# Nanobody mutants against a bacterial polymerase nucleotidyl transferase domain-containing protein

Target sequence: MAQEAGTTPTLAVVLGRLRAHAGELRARGIASLSVFGSVARGDARPGSDVDLLADLDPAAHLSLVGLSSLRAELSDLLGAPADLVERGALRPGVREAAEREAVRAW

Starting nanobody, numbered sequentially like the target rather than by an antibody scheme: QVQLVESGGGLVQPRGSLRLSCAASGFTFRIKVMSWYRQAPGKEREMVSTISLQLGDTNYSDSVKGRFTISRDNAKNTVYLHMNSLKPEDTAVYYCNADSIRDNPWGQGTQVTVSS

Modelled complex:
């Protein structure tokens, strides 16, 4: 059987898990959240990271520690490493490429 | 633009079955994911099931796992929700949603009523 680290994250499973916890994740300051990268393209492999594109609520009290905690919580929720990226932190060309393939959780 | 039309709702007895359909038309080649949501009176709309059009992978909310099955007919641009072992708490308006790159259209909804 595949090992725990070998589980392949897939788009419907990732979206379903995110949406099941949307209320509490929004309350944590995630105003919008999308899946991009290999999961969104359908070419993720066992052990792939889940790339997440977020808009953070500026009124939220998210520190660097809070963001690190949020990434850990998302990784636990998804059963795979979560790579949470704020939209504004991406270079414009990279941001546009991510947005072209992104699928919104909310 | 994409348009979605739900159908198949109705009145059904407890432990009964029903099949919902969601037909997509328009620029359907941009759709990556289709989902079913439901909204009971006085409650917020909640996710029921999701299917990816790329790999066909699926997800279900805990409340419907083992009872509902989502499937897709790519040739017809149609997604189905097969509902079995229906309970009164499944009573709701069921909505289809498509997740495309820049457009997340909803259908008009179809009423499912499970008599108690």
């Amino acid at each position: 059987m595949a090992q725990e680290a070998g589980t392949t994250p897939t788009l419907a499973v990732v979206l379903g898990r995110l949406r099941a916890h949307a209320g509490e994740l929004r309350a944590r300051g995630i105003a919008s959240l999308s899946v991009f990268g290999s999961v969104a393209r359908g070419d993720a492999r066992p052990g792939s990271d889940v790339d997440l594109l977020a808009d953070l609520d500026p009124a939220a009290h998210l520190s660097l520690v809070g963001l690190s905690s949020l990434r850990a919580e998302l990784s636990d929720l998804l059963g795979a490493p979560a790579d949470l990226v704020e939209r504004g932190a991406l270079r414009p060309g990279v941001r546009e490429a991510a947005e072209r393939e992104a699928v919104r959780a909310w | 633009q994409v348009q979605l039309v739900e159908s198949g709702g109705g009145l059904v007895q407890p432990r009964g079955s029903l099949r919902l359909s969601c037909a997509a038309s328009g620029f359907t080649f941009r759709i990556k994911v289709m989902s079913w949501y439901r909204q009971a009176p006085g409650k917020e709309r909640e996710m029921v099931s999701t299917i990816s059009l790329q790999l066909g992978d699926t997800n279900y909310s805990d409340s419907v796992k083992g009872r509902f099955t989502i499937s897709r007919d790519n040739a017809k641009n149609t997604v189905y929700l097969h509902m079995n072992s229906l309970k009164p708490e499944d009573t709701a308006v069921y909505y289809c949603n498509a997740d495309s790159i820049r457009d997340n259209p909803w259908g008009q909804g179809t009423q499912v009523t499970v008599s108690s």

The structures and binding effects described here, however plausible, are computed and not measured.

## Mutant 1: T50S

The main point about T50S is that it greatly weakens the predicted interaction relative to the starting design, which is the initial reference. Binder T50, in CDR2, rests against A12 in a target helix, whereas the mutant cannot be placed on the target with confidence. Serine keeps the hydroxyl of threonine but lacks its methyl group, so the result suggests that this methyl fills useful space or holds the side chain in position. The change is dropped.

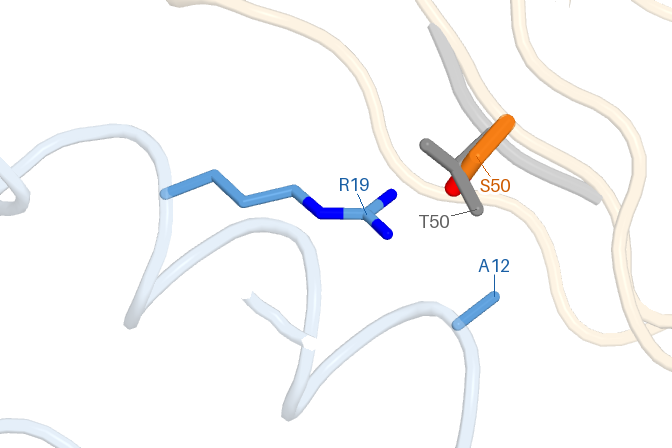
T50S is overlaid on the reference pose near target A12 and R19, with the old side chain in gray, the new one in orange and target residues in blue. Only one of the repeated predictions is pictured each time, with dashes for its possible hydrogen bonds; a bond that most other predictions lack is treated as absent in the text.

## Mutant 2: S52N/T58I/I101R

The S52N/T58I/I101R variant is predicted to lose much of its affinity for the target. In the reference, all three binder residues lie at the margin of the interface: CDR2 S52 grazes target L11 and A12, CDR2 T58 grazes A12 and V13, and CDR3 I101 lies near target R100. The mutant has no reliable binding orientation. Crowding at the helix or repulsion between arginines could contribute, but the effects cannot be separated, and the reference stands.

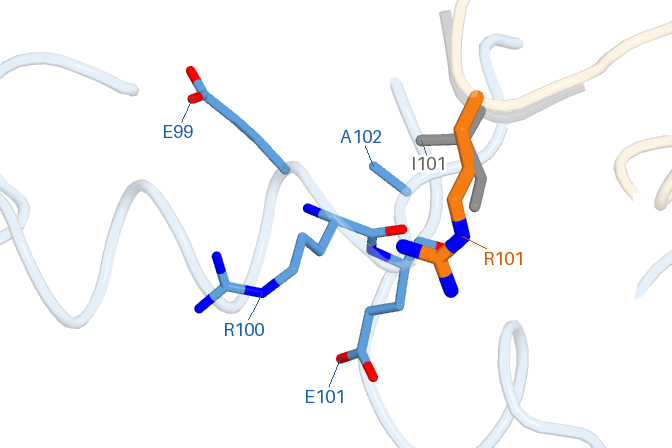
I101R is overlaid on the reference pose beside target E99, R100, E101 and A102.

## Mutant 3: N104E

N104E appears to improve predicted binding to the target. This CDR3 position makes only glancing contact with target R104, both as asparagine and as glutamate. Elsewhere, binder framework residue M47 loses its contact with target G16. No new bond accounts for the gain, although a carboxylate near an arginine may supply electrostatic attraction without forming a salt bridge. N104E is carried forward, and this mutant becomes the reference.

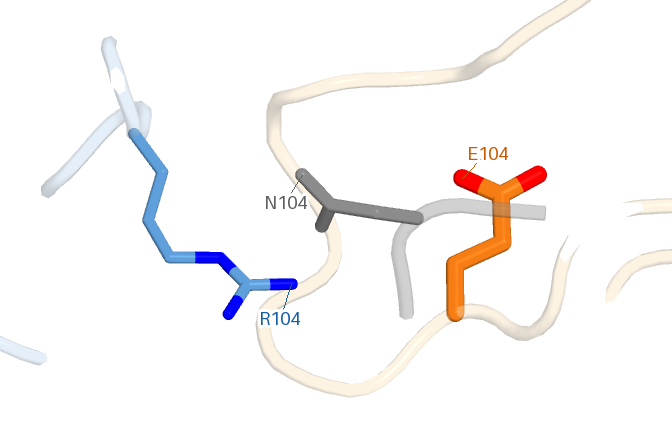
N104E on the binder is shown with target R104.

## Mutant 4: D103N

D103N seems to diminish computed affinity. Binder D103, in CDR3, lies just within reach of target R104, while the asparagine has no persistent contact with the target. Binder M47 regains its contact with target G16, without rescuing the mutant. Because the change removes a charge with little alteration in shape, it supports the inference that acidic residues at this end of CDR3 complement the target arginine. D103 is retained.

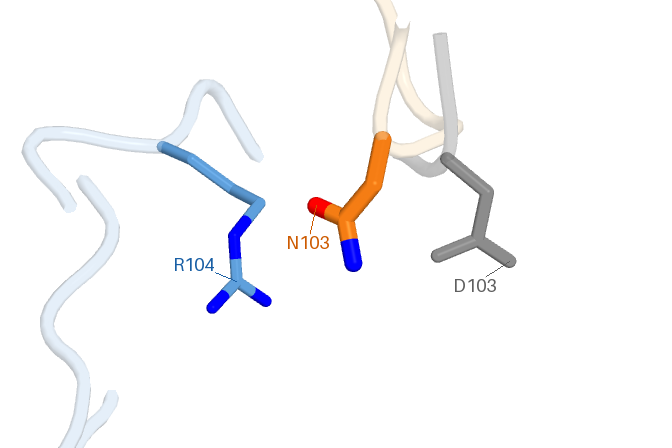
D103N on the binder is shown with target R104.

## Mutant 5: K32N/L55N/D99W

The notable feature of K32N/L55N/D99W is that it severely weakens the modelled interaction. In the reference, CDR1 K32 hydrogen bonds to the backbone of target A40 and E101 and lies against V103, while CDR2 L55 covers target G42. CDR3 D99 forms a salt bridge with target R19 and a backbone-to-backbone hydrogen bond with target R104.

No dependable pose emerges for the mutant. It shortens the lysine, makes the leucine polar and exchanges the acid for a bulky aromatic ring, any of which could be responsible. None of the changes is kept.

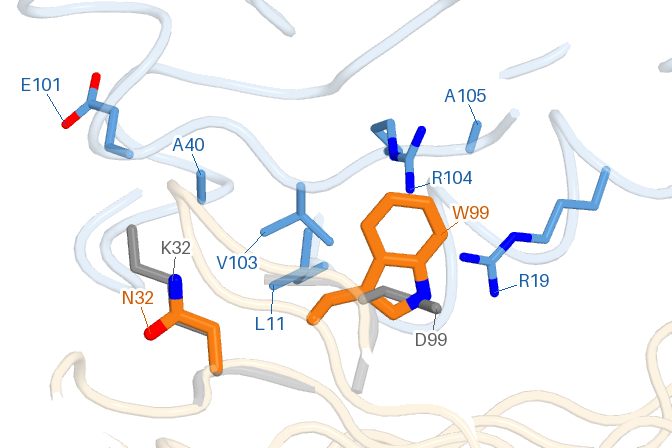
D99W and K32N are overlaid on the reference pose among target residues including R19, A40, E101, V103 and R104.

## Mutant 6: I101M

The I101M variant is expected to keep about the affinity of the reference. Binder I101 only brushes target R104, and methionine makes no lasting contact, consistent with a peripheral position that accepts another hydrophobic residue. The salt bridge between binder D99 and target R19 also disappears from this model without an evident penalty, a caution against reading too much into any single contact. The reference is unchanged.

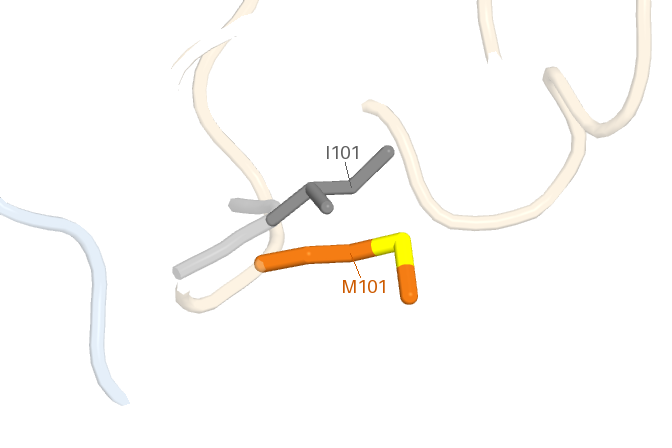
I101M is shown with no target residue close enough to be drawn.

## Mutant 7: S52D/Q54E/E104N

S52D/Q54E/E104N appears to impair predicted binding severely. In the reference, binder S52 lightly contacts target L11 and A12, CDR2 Q54 hydrogen bonds to the backbone of target R41, and binder E104 lies near target R104. The mutant's placement on the target is uncertain. It adds two negative charges to CDR2 and reverses the favorable change of mutant 3, so several explanations are possible. The set is discarded.

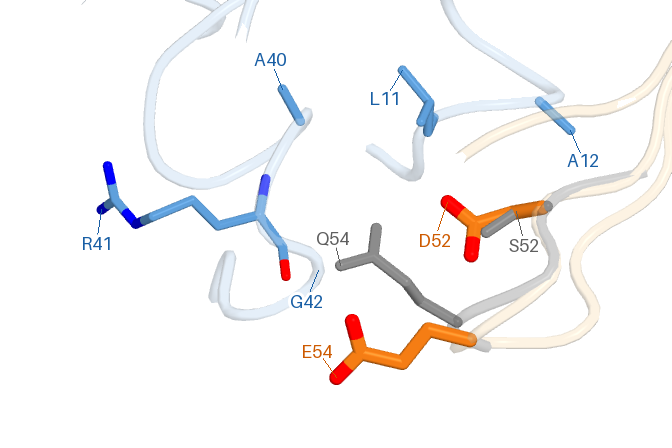
Q54E and S52D are overlaid on the reference pose near target L11, A12, A40, R41 and G42.

## Mutant 8: Q54E

Q54E alone seems to reduce computed affinity sharply. The hydrogen bond from binder Q54 to the backbone of target R41 gives way to a model with no trustworthy pose. A nearby arginine might be expected to favor glutamate, but the original contact is with its main chain. Glutamine can donate a hydrogen bond to a backbone carbonyl, whereas a carboxylate cannot and may be repelled. This change could by itself account for mutant 7, and Q54 is retained.

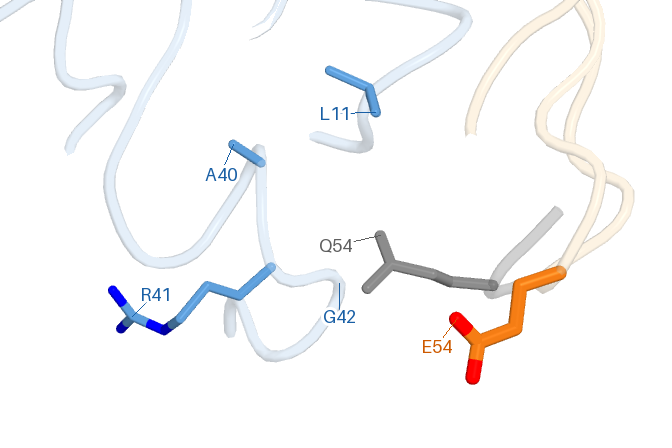
Q54E is shown with target L11, A40, R41 and G42.

## Mutant 9: L55M/N59S/S100R

The key observation for L55M/N59S/S100R is that it greatly strengthens the predicted interaction. In CDR2, N59 lies against target A12, V13 and G16, whereas the shorter S59 hydrogen bonds to the backbone of A12. M55 trades the contact of L55 with target G42 for a lighter approach to T10 and G42. In CDR3, S100 grazes target A102, and the new arginine grazes both A102 and R104.

Other binder residues adjust. D57 gains a hydrogen bond to the backbone of target V13. K32 loses its hydrogen bond to the backbone of target E101 but now lies against A40 and E101, while V33 and T50 lose their contacts with target L15 and A12, respectively.

The smaller residue at 59 may let CDR2 settle more closely onto the start of the target helix, although no mutant isolates its contribution. All three changes join N104E in the new reference.

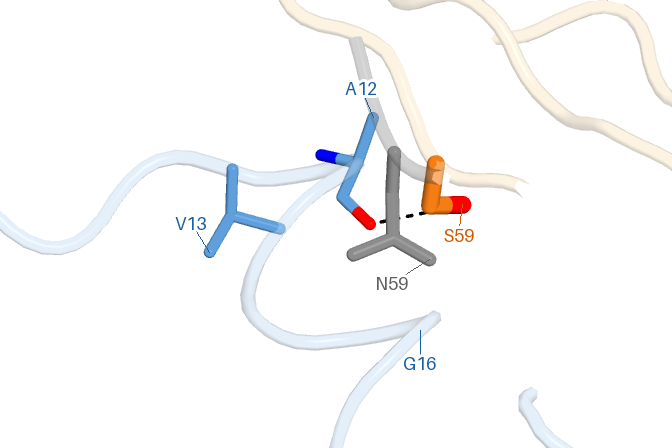
N59S is shown with target A12, V13 and G16.

## Mutant 10: D57N

The D57N variant is predicted to suffer a large loss of affinity. Binder D57, in CDR2, hydrogen bonds to target T10 and to the backbone of L11, A12 and V13. N57 still lies against T10 and A12 but makes none of these bonds.

The first turn of a helix exposes backbone NH groups and carries a partial positive charge, making it well suited to a carboxylate cap. Asparagine has nearly the same shape but is neutral and replaces an acceptor oxygen with a donor, which probably explains the loss. D57 is retained.

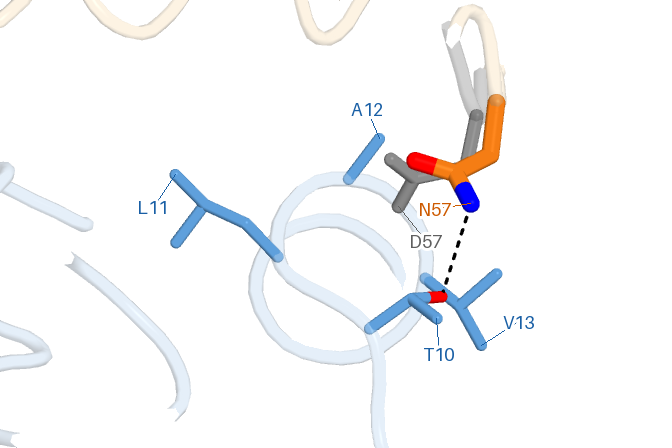
D57N is shown with target T10, L11, A12 and V13.

## Mutant 11: D99E

D99E appears to impair modelled binding. Like aspartate, binder E99 forms the salt bridge with target R19 and the backbone hydrogen bond with target R104, and it adds contact with V103. Binder T50, Q54 and I101 also gain contacts, with target A12, R41 and R104, respectively. The contacts therefore do not explain the decline, though the longer side chain may fit the same space with more strain. The reference stands.

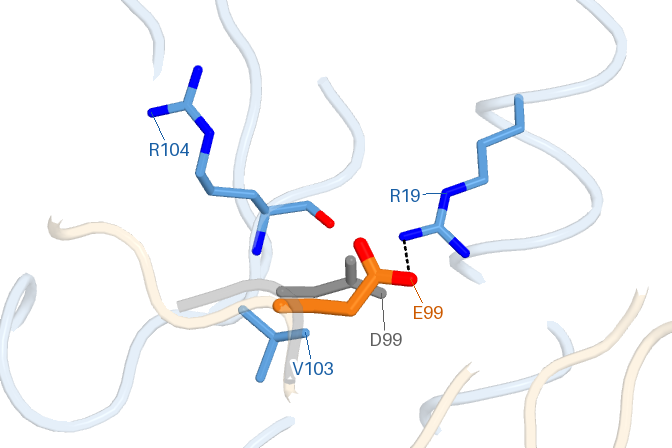
D99E is shown with target R19, V103 and R104.

## Mutant 12: I51M/T58V/D99N

I51M/T58V/D99N seems to lower predicted affinity. Binder positions 51 and 58, both in CDR2, keep their marginal contacts with the target helix. N99 loses the salt bridge with target R19 and the backbone bond with R104, and merely skirts V103 and R104. Binder D57 loses its bond to target V13, while K32 exchanges packing for hydrogen bonds at A40 and E101, and V33 regains contact with L15. Neutralizing position 99 is a plausible cause, but it is not isolated here. The changes are dropped.

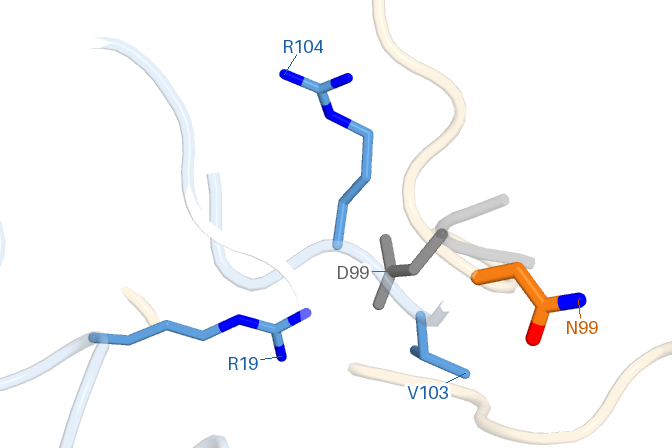
D99N is shown with target R19, V103 and R104.

## Mutant 13: T58W

The point to note about T58W is that it weakens the computed interaction. Despite its size, tryptophan makes no more than the slight contact that binder T58 has with target A12 and V13. Binder S35 and Q54 gain hydrogen bonds to target R19 and the A40 backbone, respectively, and T50 regains contact with A12. These contacts offer no clear reason for the loss, though the large ring evidently finds no pocket to fill. T58 is kept.

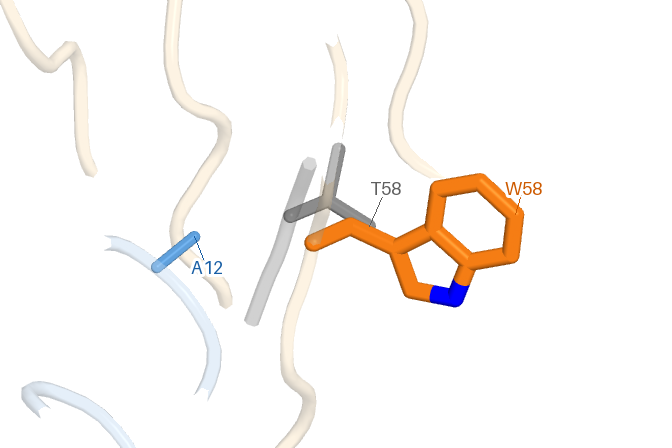
T58W is shown with target A12.

## Mutant 14: K32F/T50I/I51N

The K32F/T50I/I51N variant is expected to lose a great deal of affinity. Binder K32 lies against target A40, E101 and V103, whereas F32 has no stable contact. I50 touches target A12, L15 and R19 but cannot make the hydrogen bond that T50 forms with R19 in the reference. N51 loses the faint contact of I51 with A12.

Binder S35 gains a bond to target R19, and S52 and S59 move against A12. However, V33 leaves target L11, and D57 loses its backbone bonds to L11 and V13. The combination seems to disturb both the helix cap and the CDR1 contacts, with no single change identifiable as the cause. It is not carried forward.

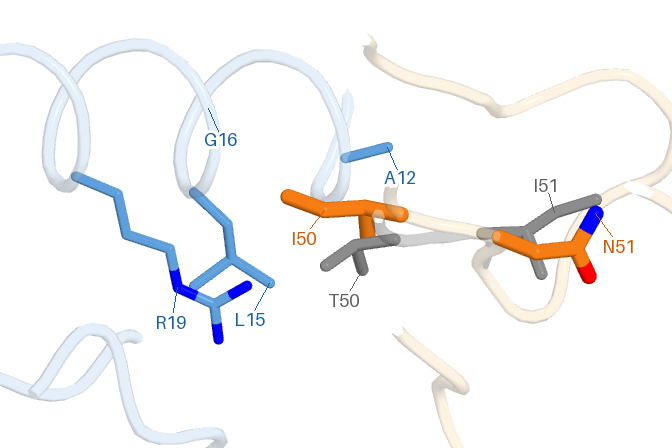
T50I and I51N are shown with target A12, L15, G16 and R19.

## Mutant 15: R30Q

R30Q appears to have little or no effect on predicted binding. Neither arginine nor glutamine at this CDR1 position engages the target consistently, so the positive charge seems dispensable. With no advantage from the change, the reference stands.

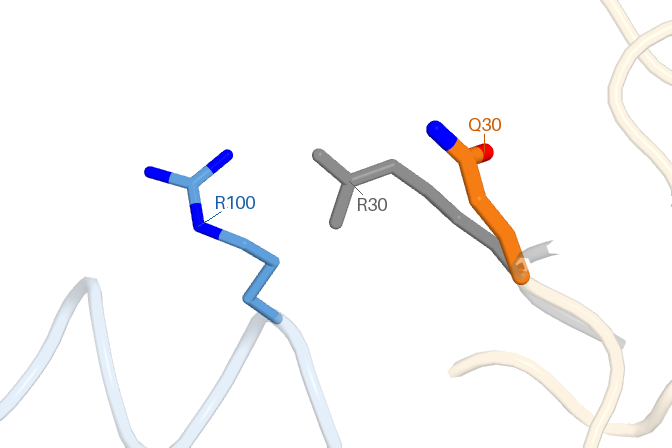
R30Q is shown with target R100.

## Mutant 16: S52G

S52G seems to leave computed affinity essentially intact. Both serine and glycine lie at the fringe of target A12, and binder T50 regains contact with that residue. The serine hydroxyl is apparently unnecessary. Whether larger residues fit is unresolved, since S52N and S52D occur only alongside other changes. S52 is retained.

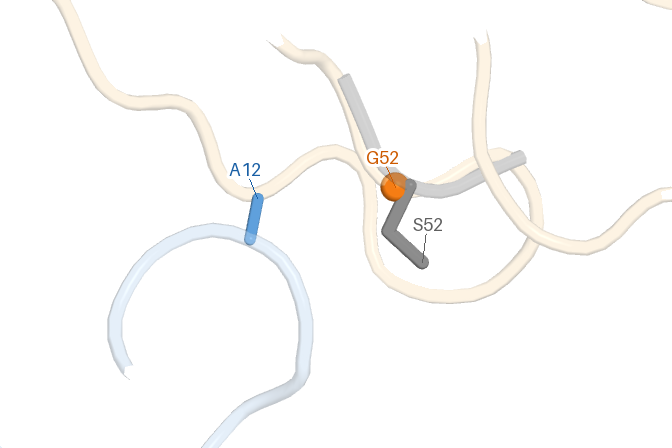
S52G is shown with target A12.

## Mutant 17: D99L

The central finding for D99L is that it markedly weakens the predicted interaction. Leucine preserves the backbone hydrogen bond with target R104 but cannot form the salt bridge with R19. Binder K32 also loses contact with target A40 and V103, while T50 gains contact with A12. A nonpolar group beside the arginine probably leaves its charge poorly compensated. Taken with D99E, this suggests that both charge and length matter at position 99, and aspartate is kept.

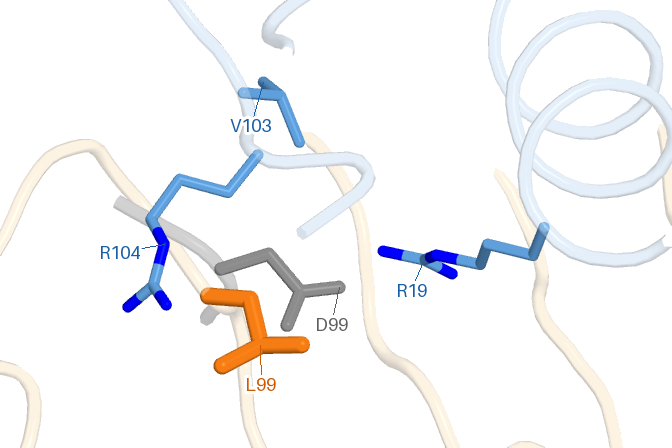
D99L is shown with target R19, V103 and R104.

## Mutant 18: V33S

The V33S variant is predicted to lose much of the affinity of the reference. Binder V33, in CDR1, sits against target L11 and V103, bridging the helix and a strand. With serine, no convincing pose is obtained. A smaller, polar side chain would probably leave this hydrophobic patch poorly covered, and the change is dropped.

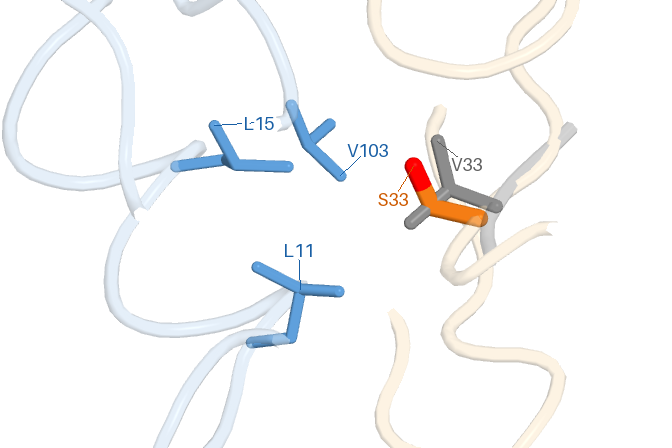
V33S is overlaid on the reference pose near target L11, L15 and V103.

## Final design and target preferences

The best design overall is mutant 9, which carries L55M/N59S/S100R/N104E relative to the starting nanobody. Its interface is modelled with confidence, and its predicted binding is far better than that of the start.

Final sequence: QVQLVESGGGLVQPRGSLRLSCAASGFTFRIKVMSWYRQAPGKEREMVSTISLQMGDTSYSDSVKGRFTISRDNAKNTVYLHMNSLKPEDTAVYYCNADRIRDEPWGQGTQVTVSS

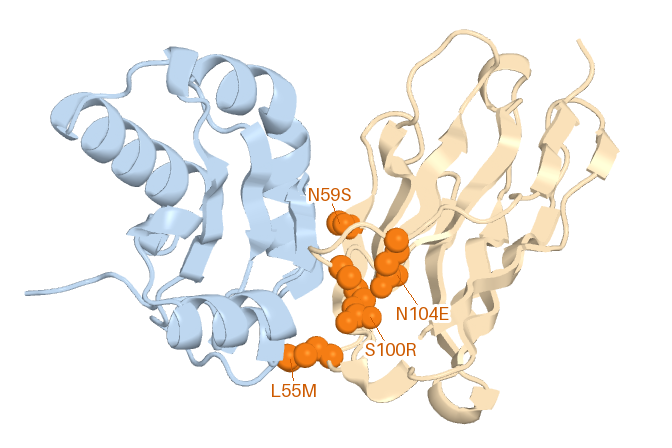
The final complex is shown with the target in pale blue, the binder in pale orange and side chains that differ from the start as orange spheres.

The predictions favor a binder that caps the target helix beginning at L11. Aspartate at binder position 57 fills this role, and a small hydroxyl-bearing residue at 59 accompanies it, although S59 is supported only as part of a combination. Beside the cap, hydrophobic V33 covers target L11 and V103, and the long side chain of K32 lies along A40, E101 and V103.

Target R19 is best met by a short acid at binder position 99, with hydrogen bonds from T50 and framework Y37 and packing from M47. Acids at binder positions 103 and 104 are also favored, probably because target R104 is near. Positions 30, 52 and 101 tolerate glutamine, glycine and methionine, respectively.

The predictions argue against neutralizing D57 or D103, lengthening D99 or making it nonpolar, shrinking V33 or T50 to serine, and placing glutamate at 54 or tryptophan at 58. Overall, they favor well-placed carboxylates of the appropriate length around a compact hydrophobic contact, rather than added bulk.